Scientist: The target is a FlgN family protein from Peptostreptococcaceae incertae sedis.

Target sequence: MDKHITTLMDISEKKHILLLEIYELTKLQESYIKNEDDNSLLDIIQKKQTRIDEINDLDKQFYDLYSKLKKELGVDSLEDIKGDYPKLKKLKNIVSDIMFVLEKISILEKENEKKLKIEMDKIKTQMKSINTTIKANKGYNTKYNYVQGIFVDNKK

Starting nanobody, numbered sequentially along the chain: QVQLQESGGGLVQAGDSLRLSCAASGRTLSLAVMGWFRQAPGKEREFVAGIKLVYGNTHYADFVKGRFTISRDNVKNTVYLQMNSLKPEDTAVYYCAAARLFGNIEPPEDYDYWGQGTQVTVSS

Predicted complex (target, then binder):
């Protein structure tokens, strides 16, 4: 039991650190959406995915060992274990810290989705205005003006 | 569930050094960042220095200009601010702060826990 709980703690600590890194990247993502910095946004997405893949592997290891430990102890949850076990308390605290970071990431992701929708709606409105200008300027090289408008974004 | 206790403040002369300490207790494993802020009378609280506890990365306000060093003793859950070449304009209450997230490190609103503060007074 004690060896297995120590291993669950080690897995959980690694997951907590990876989630802290994902939170930081998600905050940076907010800034890059607002500034329309596509290259930095792509880079952040790749860095987040690497950490998500590491977490998926840790979750598999945790689930396998947690399931084995529950069967060995004859419980449906480690919270059902009676008594004062300092390592089990530490494990519960680490899991609580993980849940806190996950909640904060979820909040930021929802805010980033809203901001991205707002920026996409602005682009749609701008494209409609450009199309109207193209129709009004028949015979003029509006392809040139459209391309300039798009590439004037100095954040790229 | 985290308590922060500052110590090491006092009255010194310009050019002197002081070492501030901040002891953390409680659920210290939840902490991601610790830092120091200061507030002079009539002014807003301003960032001085911060450290990411996992990696040891440090960040300093521009006015520090290499005079201050932040460090950590992991065994004692204590963060230090070594302040050298003190100036009268460094006079302030210095606050220790801690955060559960990596945040932006400089904004005070990113910090979850605060100490009571310790007075540093630098006379000319």
């Amino acid at each position: 039991m004690d060896k297995h709980i120590t291993t669950l703690m080690d897995i959980s600590e690694k997951k907590h650190i990876l989630l802290l890194e994902i939170y930081e990247l998600t905050k940076l993502q907010e800034s890059y959406i607002k500034n329309e910095d596509d290259n930095s946004l792509l880079d952040i997405i790749q860095k987040k995915q690497t950490r998500i893949d590491e977490i998926n592997d840790l979750d598999k290891q945790f689930y396998d060992l947690y399931s084995k430990l529950k069967k060995e102890l004859g419980v449906d949850s480690l919270e059902d274990i009676k008594g004062d076990y300092p390592k089990l308390k530490k494990l519960k605290n680490i899991v609580s810290d993980i849940m806190f970071v996950l909640e904060k990431i979820s909040i930021l992701e929802k805010e980033n989705e809203k901001k991205l929708k707002i920026e996409m709606d602005k682009i749609k409105t701008q494209m409609k205005s450009i199309n109207t200008t193209i129709k009004a300027n028949k015979g003029y090289n509006t392809k040139y003006n459209y391309v300039q408008g798009i590439f004037v974004d100095n954040k790229k | 569930q985290v308590q922060l206790q500052e110590s090491g403040g006092g009255l010194v002369q310009a050019g002197d050094s002081l070492r501030l300490s901040c002891a953390a207790s409680g659920r210290t494993l939840s902490l991601a960042v610790m830092g120091w802020f200061r507030q002079a009378p009539g002014k807003e609280r301003e960032f001085v220095a911060g450290i990411k506890l996992v990696y040891g990365n440090t960040h300093y306000a521009d006015f520090v200009k290499g005079r201050f060093t932040i460090s950590r003793d992991n065994v004692k859950n204590t963060v230090y601010l070594q302040m050298n070449s003190l100036k009268p304009e460094d006079t302030a209450v210095y606050y220790c702060a801690a955060a559960r997230l990596f945040g932006n490190i400089e904004p005070p609103e990113d910090y979850d826990y605060w100490g009571q503060g310790t007075q540093v007074t630098v006379s000319s």

Colleague: All the structures and outcomes here are computed, and none has been measured.

Scientist: What does S30R do to the nanobody?

Colleague: It is predicted to weaken binding greatly. S30, in CDR1, only grazes the target's H16 and D97. Arginine might seem a good partner for that aspartate, yet no reliable bound arrangement emerges. The long side chain may not fit, though the original contacts don't establish that.

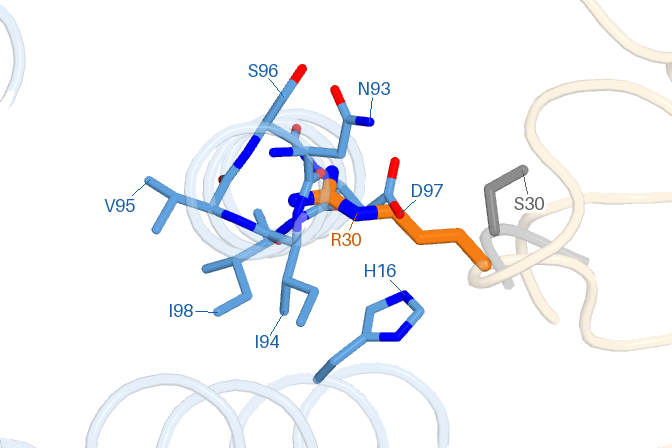
S30R overlaid on the earlier pose near target H16, N93 and D97, with the old side chain gray, the new one orange and target residues blue. In every panel, a dashed line is a polar contact in that particular model; the discussion ignores those that don't recur across predictions.

Scientist: How about R27T+Y55D+L101M?

Colleague: That ranks far worse, with no dependable model of the complex. In the starting design, CDR1's R27 forms a salt bridge with target D97 and hydrogen-bonds to the backbone of N93. CDR2's Y55 hydrogen-bonds to target E21, and CDR3's L101 nestles against target Y23, F100, V101 and K104. With all three loops changed, no single edit can be blamed.

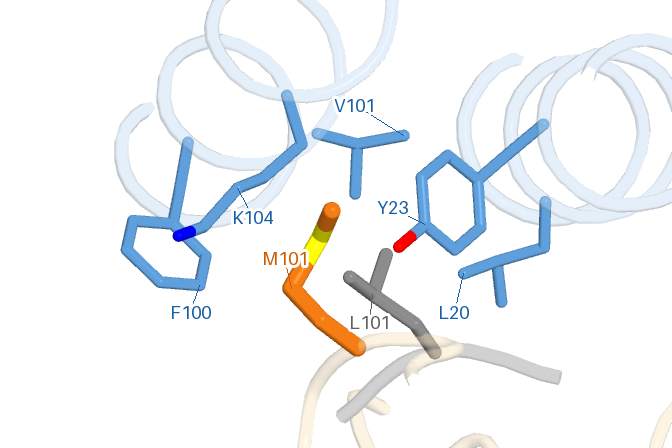
L101M among target L20, Y23, F100, V101 and K104.

Scientist: And L29H+F102Y?

Colleague: The modelled interface improves, and this becomes the incumbent. L29 in CDR1 hardly reached the target, whereas histidine rests against its N93 and I94 and hydrogen-bonds to D97. In CDR3, tyrosine keeps the phenylalanine's contacts with target L20 and E24, though neither it nor the binder's Y55 now packs against E21. The new hydrogen bond is a plausible source of the gain, but the edits arrive together.

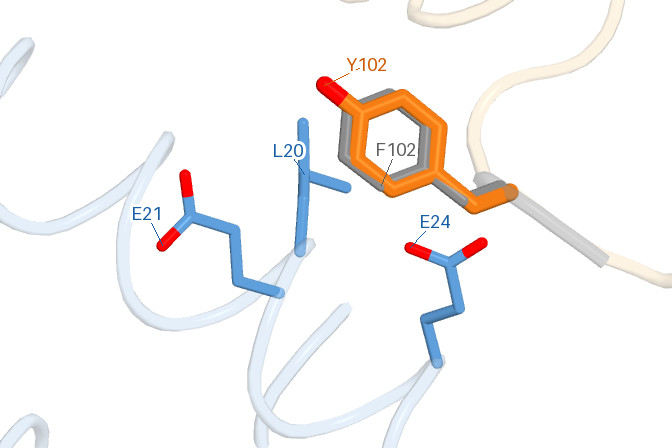
F102Y beside target L20, E21 and E24.

Scientist: What happens with R27T+H29R?

Colleague: The calculation disfavors it. R29 forms salt bridges with target E13 and D97 and touches I94, but T27 has no lasting contact, so the old arginine's links to N93 and D97 are gone. In effect the positive charge moves along CDR1, and the new pairings apparently don't repay what is lost.

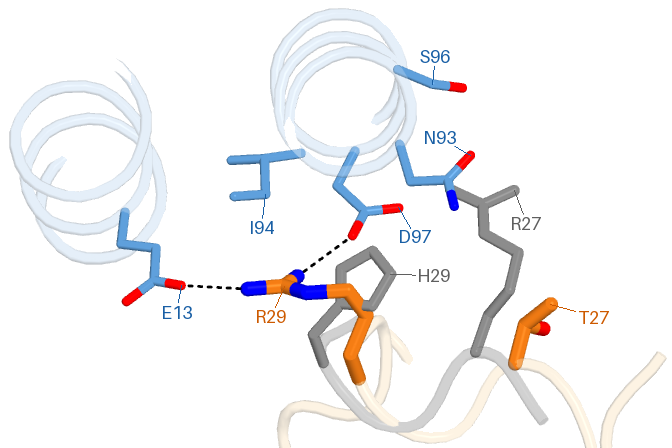
R27T+H29R near target E13, N93, I94 and D97.

Scientist: Where does H29L+V54I land?

Colleague: It ranks worse than the incumbent. Leucine cannot make the histidine's hydrogen bond to target D97, and it merely brushes E13 and H16. In CDR2, isoleucine leans on target I17 just as valine did. The clearer structural change is at 29, although a cost from extra bulk at 54 remains possible.

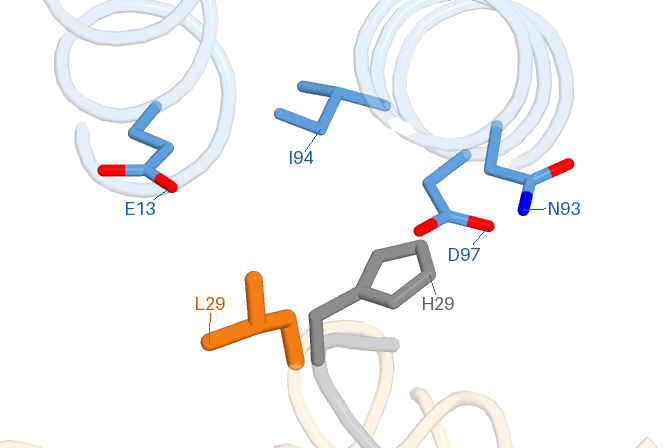
H29L near target E13, N93, I94 and D97.

Scientist: What about Y55E+L101D?

Colleague: The modelled interface deteriorates sharply, and the binder has no settled placement. Y55 lies against target I17 and hydrogen-bonds to E21, so glutamate there would bring like charges together. Aspartate at 101 would put a charge against the target's largely nonpolar Y23, F100 and V101. Either could be costly.

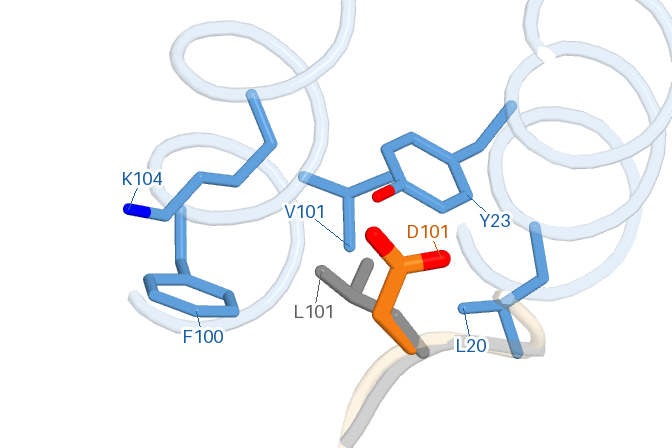
L101D overlaid on the earlier pose among target Y23, F100, V101 and K104.

Scientist: How does K52Q+Y102F fare?

Colleague: It is strongly disfavored, leaving no credible bound structure. K52 in CDR2 forms a salt bridge with target E24, which neutral glutamine cannot reproduce. Y102 sits against target L20 and E24, as phenylalanine did in the starting design. That makes the lost charge the likelier suspect, but this design doesn't isolate it.

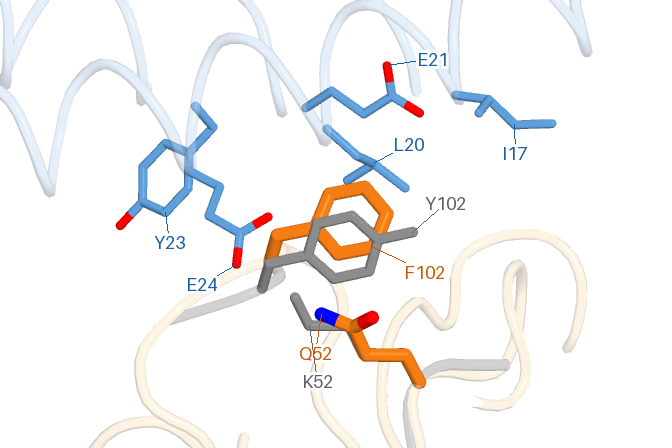
K52Q+Y102F overlaid on the earlier pose near target L20, E21 and E24.

Scientist: And changing CDR3 with R100I+L101I+Y102D?

Colleague: Predicted binding is much weaker, and how the two proteins would meet becomes uncertain. This stretch normally covers the target's F100, Y23, V101 and L20. The edits shorten the side chain at 100, move the branch point at 101, and replace a ring with an acid near target E24. Their separate effects can't be untangled.

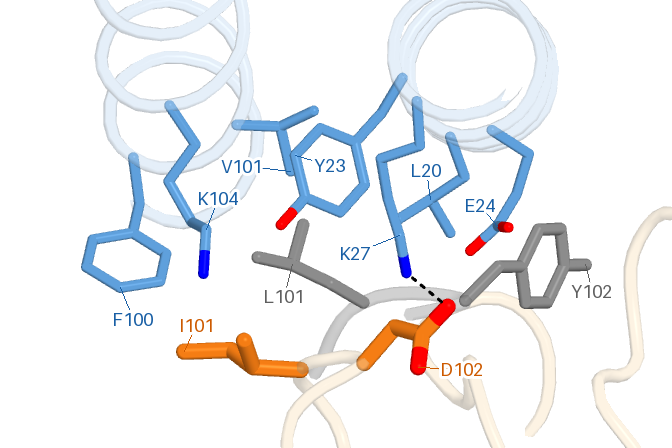
L101I+Y102D near target L20, Y23, E24, F100 and V101.

Scientist: What does L101S do alone?

Colleague: It ranks far worse, with no trustworthy complex. The leucine fits against target Y23, F100, V101 and K104, which come from two helical stretches. Serine is small and polar, so it presumably leaves that surface uncovered. As a lone edit, it shows how much the prediction depends on this position.

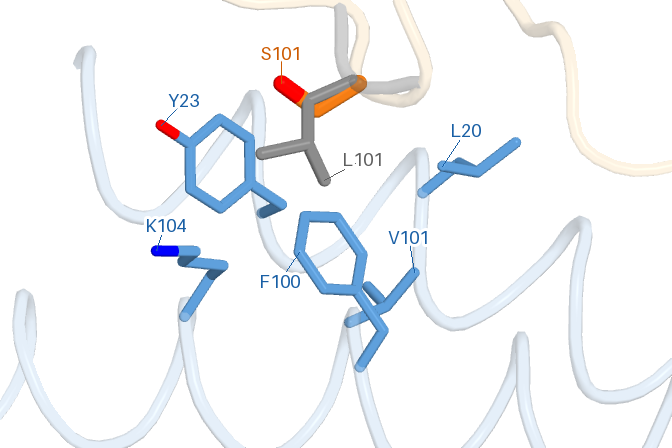
L101S overlaid on the earlier pose among target Y23, F100, V101 and K104.

Scientist: And R100S?

Colleague: The calculation heavily disfavors it and finds no convincing placement. The binder's R100 lies against the target's F100. Arginine can cover an aromatic ring with its long chain and flat, charged end, and serine probably lacks the reach. An arginine can evidently matter without forming a salt bridge to the target.

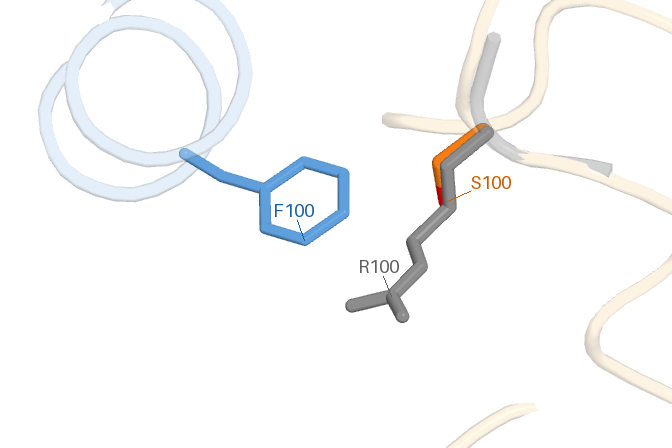
R100S overlaid on the earlier pose beside target F100.

Scientist: What comes of Y55I?

Colleague: It is predicted to strengthen binding greatly, and it becomes the incumbent. Tyrosine lay against target I17 and hydrogen-bonded to E21, while isoleucine only skims I17. The binder's R27 also loses its contacts with target N93. These losses don't explain the gain. Perhaps a smaller nonpolar residue lets the loops settle more comfortably.

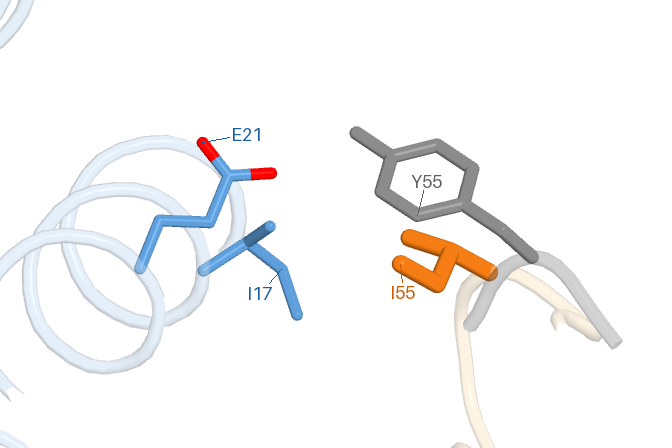
Y55I beside target I17 and E21.

Scientist: How about S30Q+V54A+P107S?

Colleague: This ranks better and takes over as the incumbent. Q30 grazes target D97 as serine did, and position 107 in CDR3 has no persistent target contact before or after. A54 still meets target I17, and the neighboring I55 now packs properly against it too. Trimming 54 may make room for that, though no edit can take sole credit.

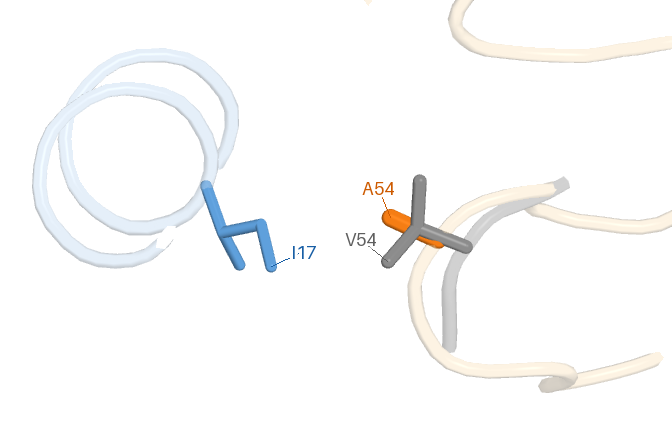
V54A beside target I17.

Scientist: What is the result for L101P?

Colleague: The modelled interface deteriorates badly, with no well-defined binding position. Proline is nonpolar, but its ring folds back onto the backbone and probably cannot reach across target Y23, F100, V101 and K104 as leucine does. It may also distort CDR3. Together with serine, it suggests that this position needs reach as well as nonpolar character.

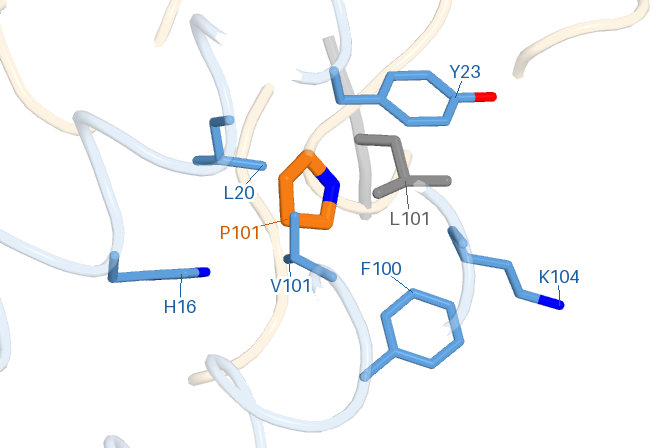
L101P overlaid on the earlier pose among target Y23, F100, V101 and K104.

Scientist: And H29L+Q30S+D110E?

Colleague: That combination is disfavored. L29 touches target I94 but gives up the histidine's contact with N93 and hydrogen bond to D97. S30 stays peripheral, and E110 in CDR3 keeps the salt bridge that D110 makes with target K27. The binder's R27 regains its links to N93 and D97, while I55 loses its packing on I17. Again a design without H29 falls behind, though other edits accompany it.

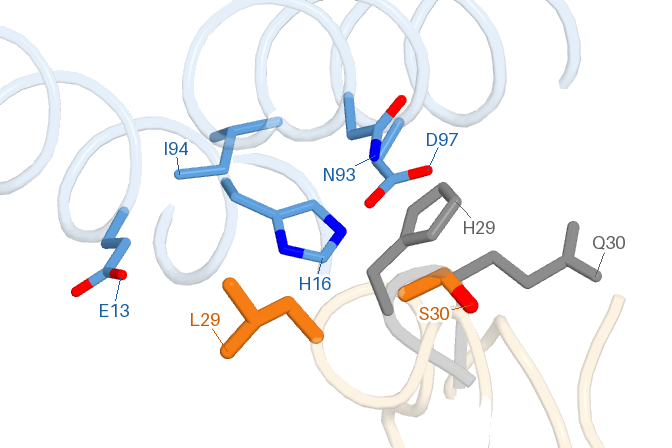
H29L+Q30S near target H16, N93, I94 and D97.

Scientist: What about Y102A+D110N?

Colleague: It is predicted to weaken binding severely, and no reliable complex remains. In the incumbent, Y102 spreads over target L20, E21 and E24, and D110 pairs with target K27. Alanine removes the ring and asparagine removes the charge, so either loss, or both, could be responsible.

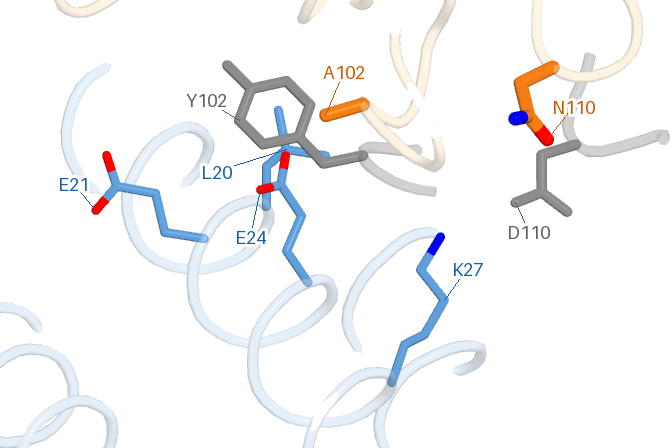
Y102A+D110N near target L20, E21, E24 and K27.

Scientist: How does H29Y compare?

Colleague: It ranks worse. Tyrosine keeps the contact with target N93 but loses the hydrogen bond to D97. Since nothing else is edited, this is direct support for histidine here. Its compact ring seems to place a donor where the aspartate can accept it, which the longer tyrosine does not.

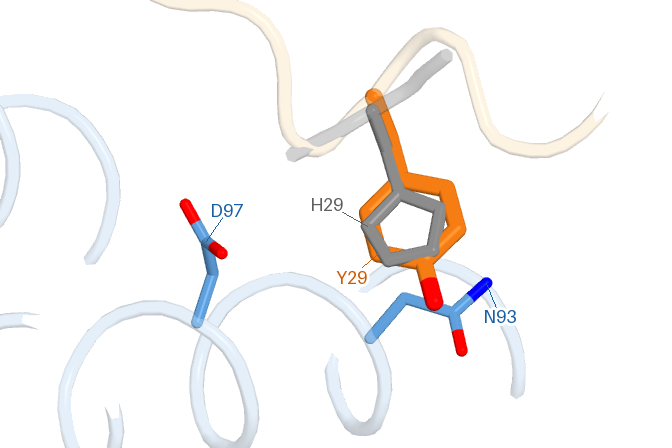
H29Y beside target N93 and D97.

Scientist: Which design is best overall?

Colleague: The one carrying L29H+S30Q+V54A+Y55I+F102Y+P107S. It ranks far better than the start, and its interface is predicted with confidence.

Its sequence is: QVQLQESGGGLVQAGDSLRLSCAASGRTHQLAVMGWFRQAPGKEREFVAGIKLAIGNTHYADFVKGRFTISRDNVKNTVYLQMNSLKPEDTAVYYCAAARLYGNIESPEDYDYWGQGTQVTVSS

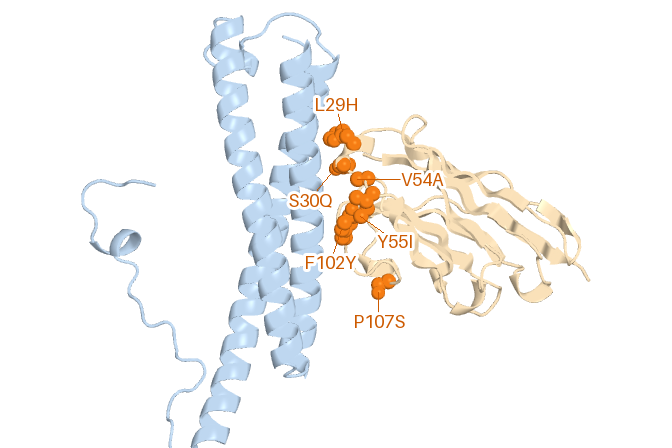
The whole final complex, with the target pale blue, the binder pale orange and side chains that differ from the start as orange spheres.

Scientist: So what does this target want from a binder?

Colleague: The predictions favor a binder that covers the nonpolar patch on its helices and pairs with the charges around it. In CDR3, that means leucine at 101 against target Y23, F100, V101 and K104, arginine at 100 against target F100, and an aromatic ring at 102 over target L20 and E24. Elsewhere, the binder's A32 meets L20, and modest nonpolar residues, A54 and I55, meet I17.

Around the edge, the favored design has histidine at 29 hydrogen-bonding to target D97, lysine at 52 pairing with E24, and an acid at 110 pairing with K27. The evidence for 52, 54, 102 and 110 is less direct, because they change only alongside other positions.

The calculation argues against serine or proline at 101, serine at 100, arginine at 30 and tyrosine at 29 or 55. Designs that put acids on the nonpolar patch or neutralize those salt bridges also fare poorly. An extra hydrogen bond is no guarantee either, since the large predicted gain at 55 comes with giving one up.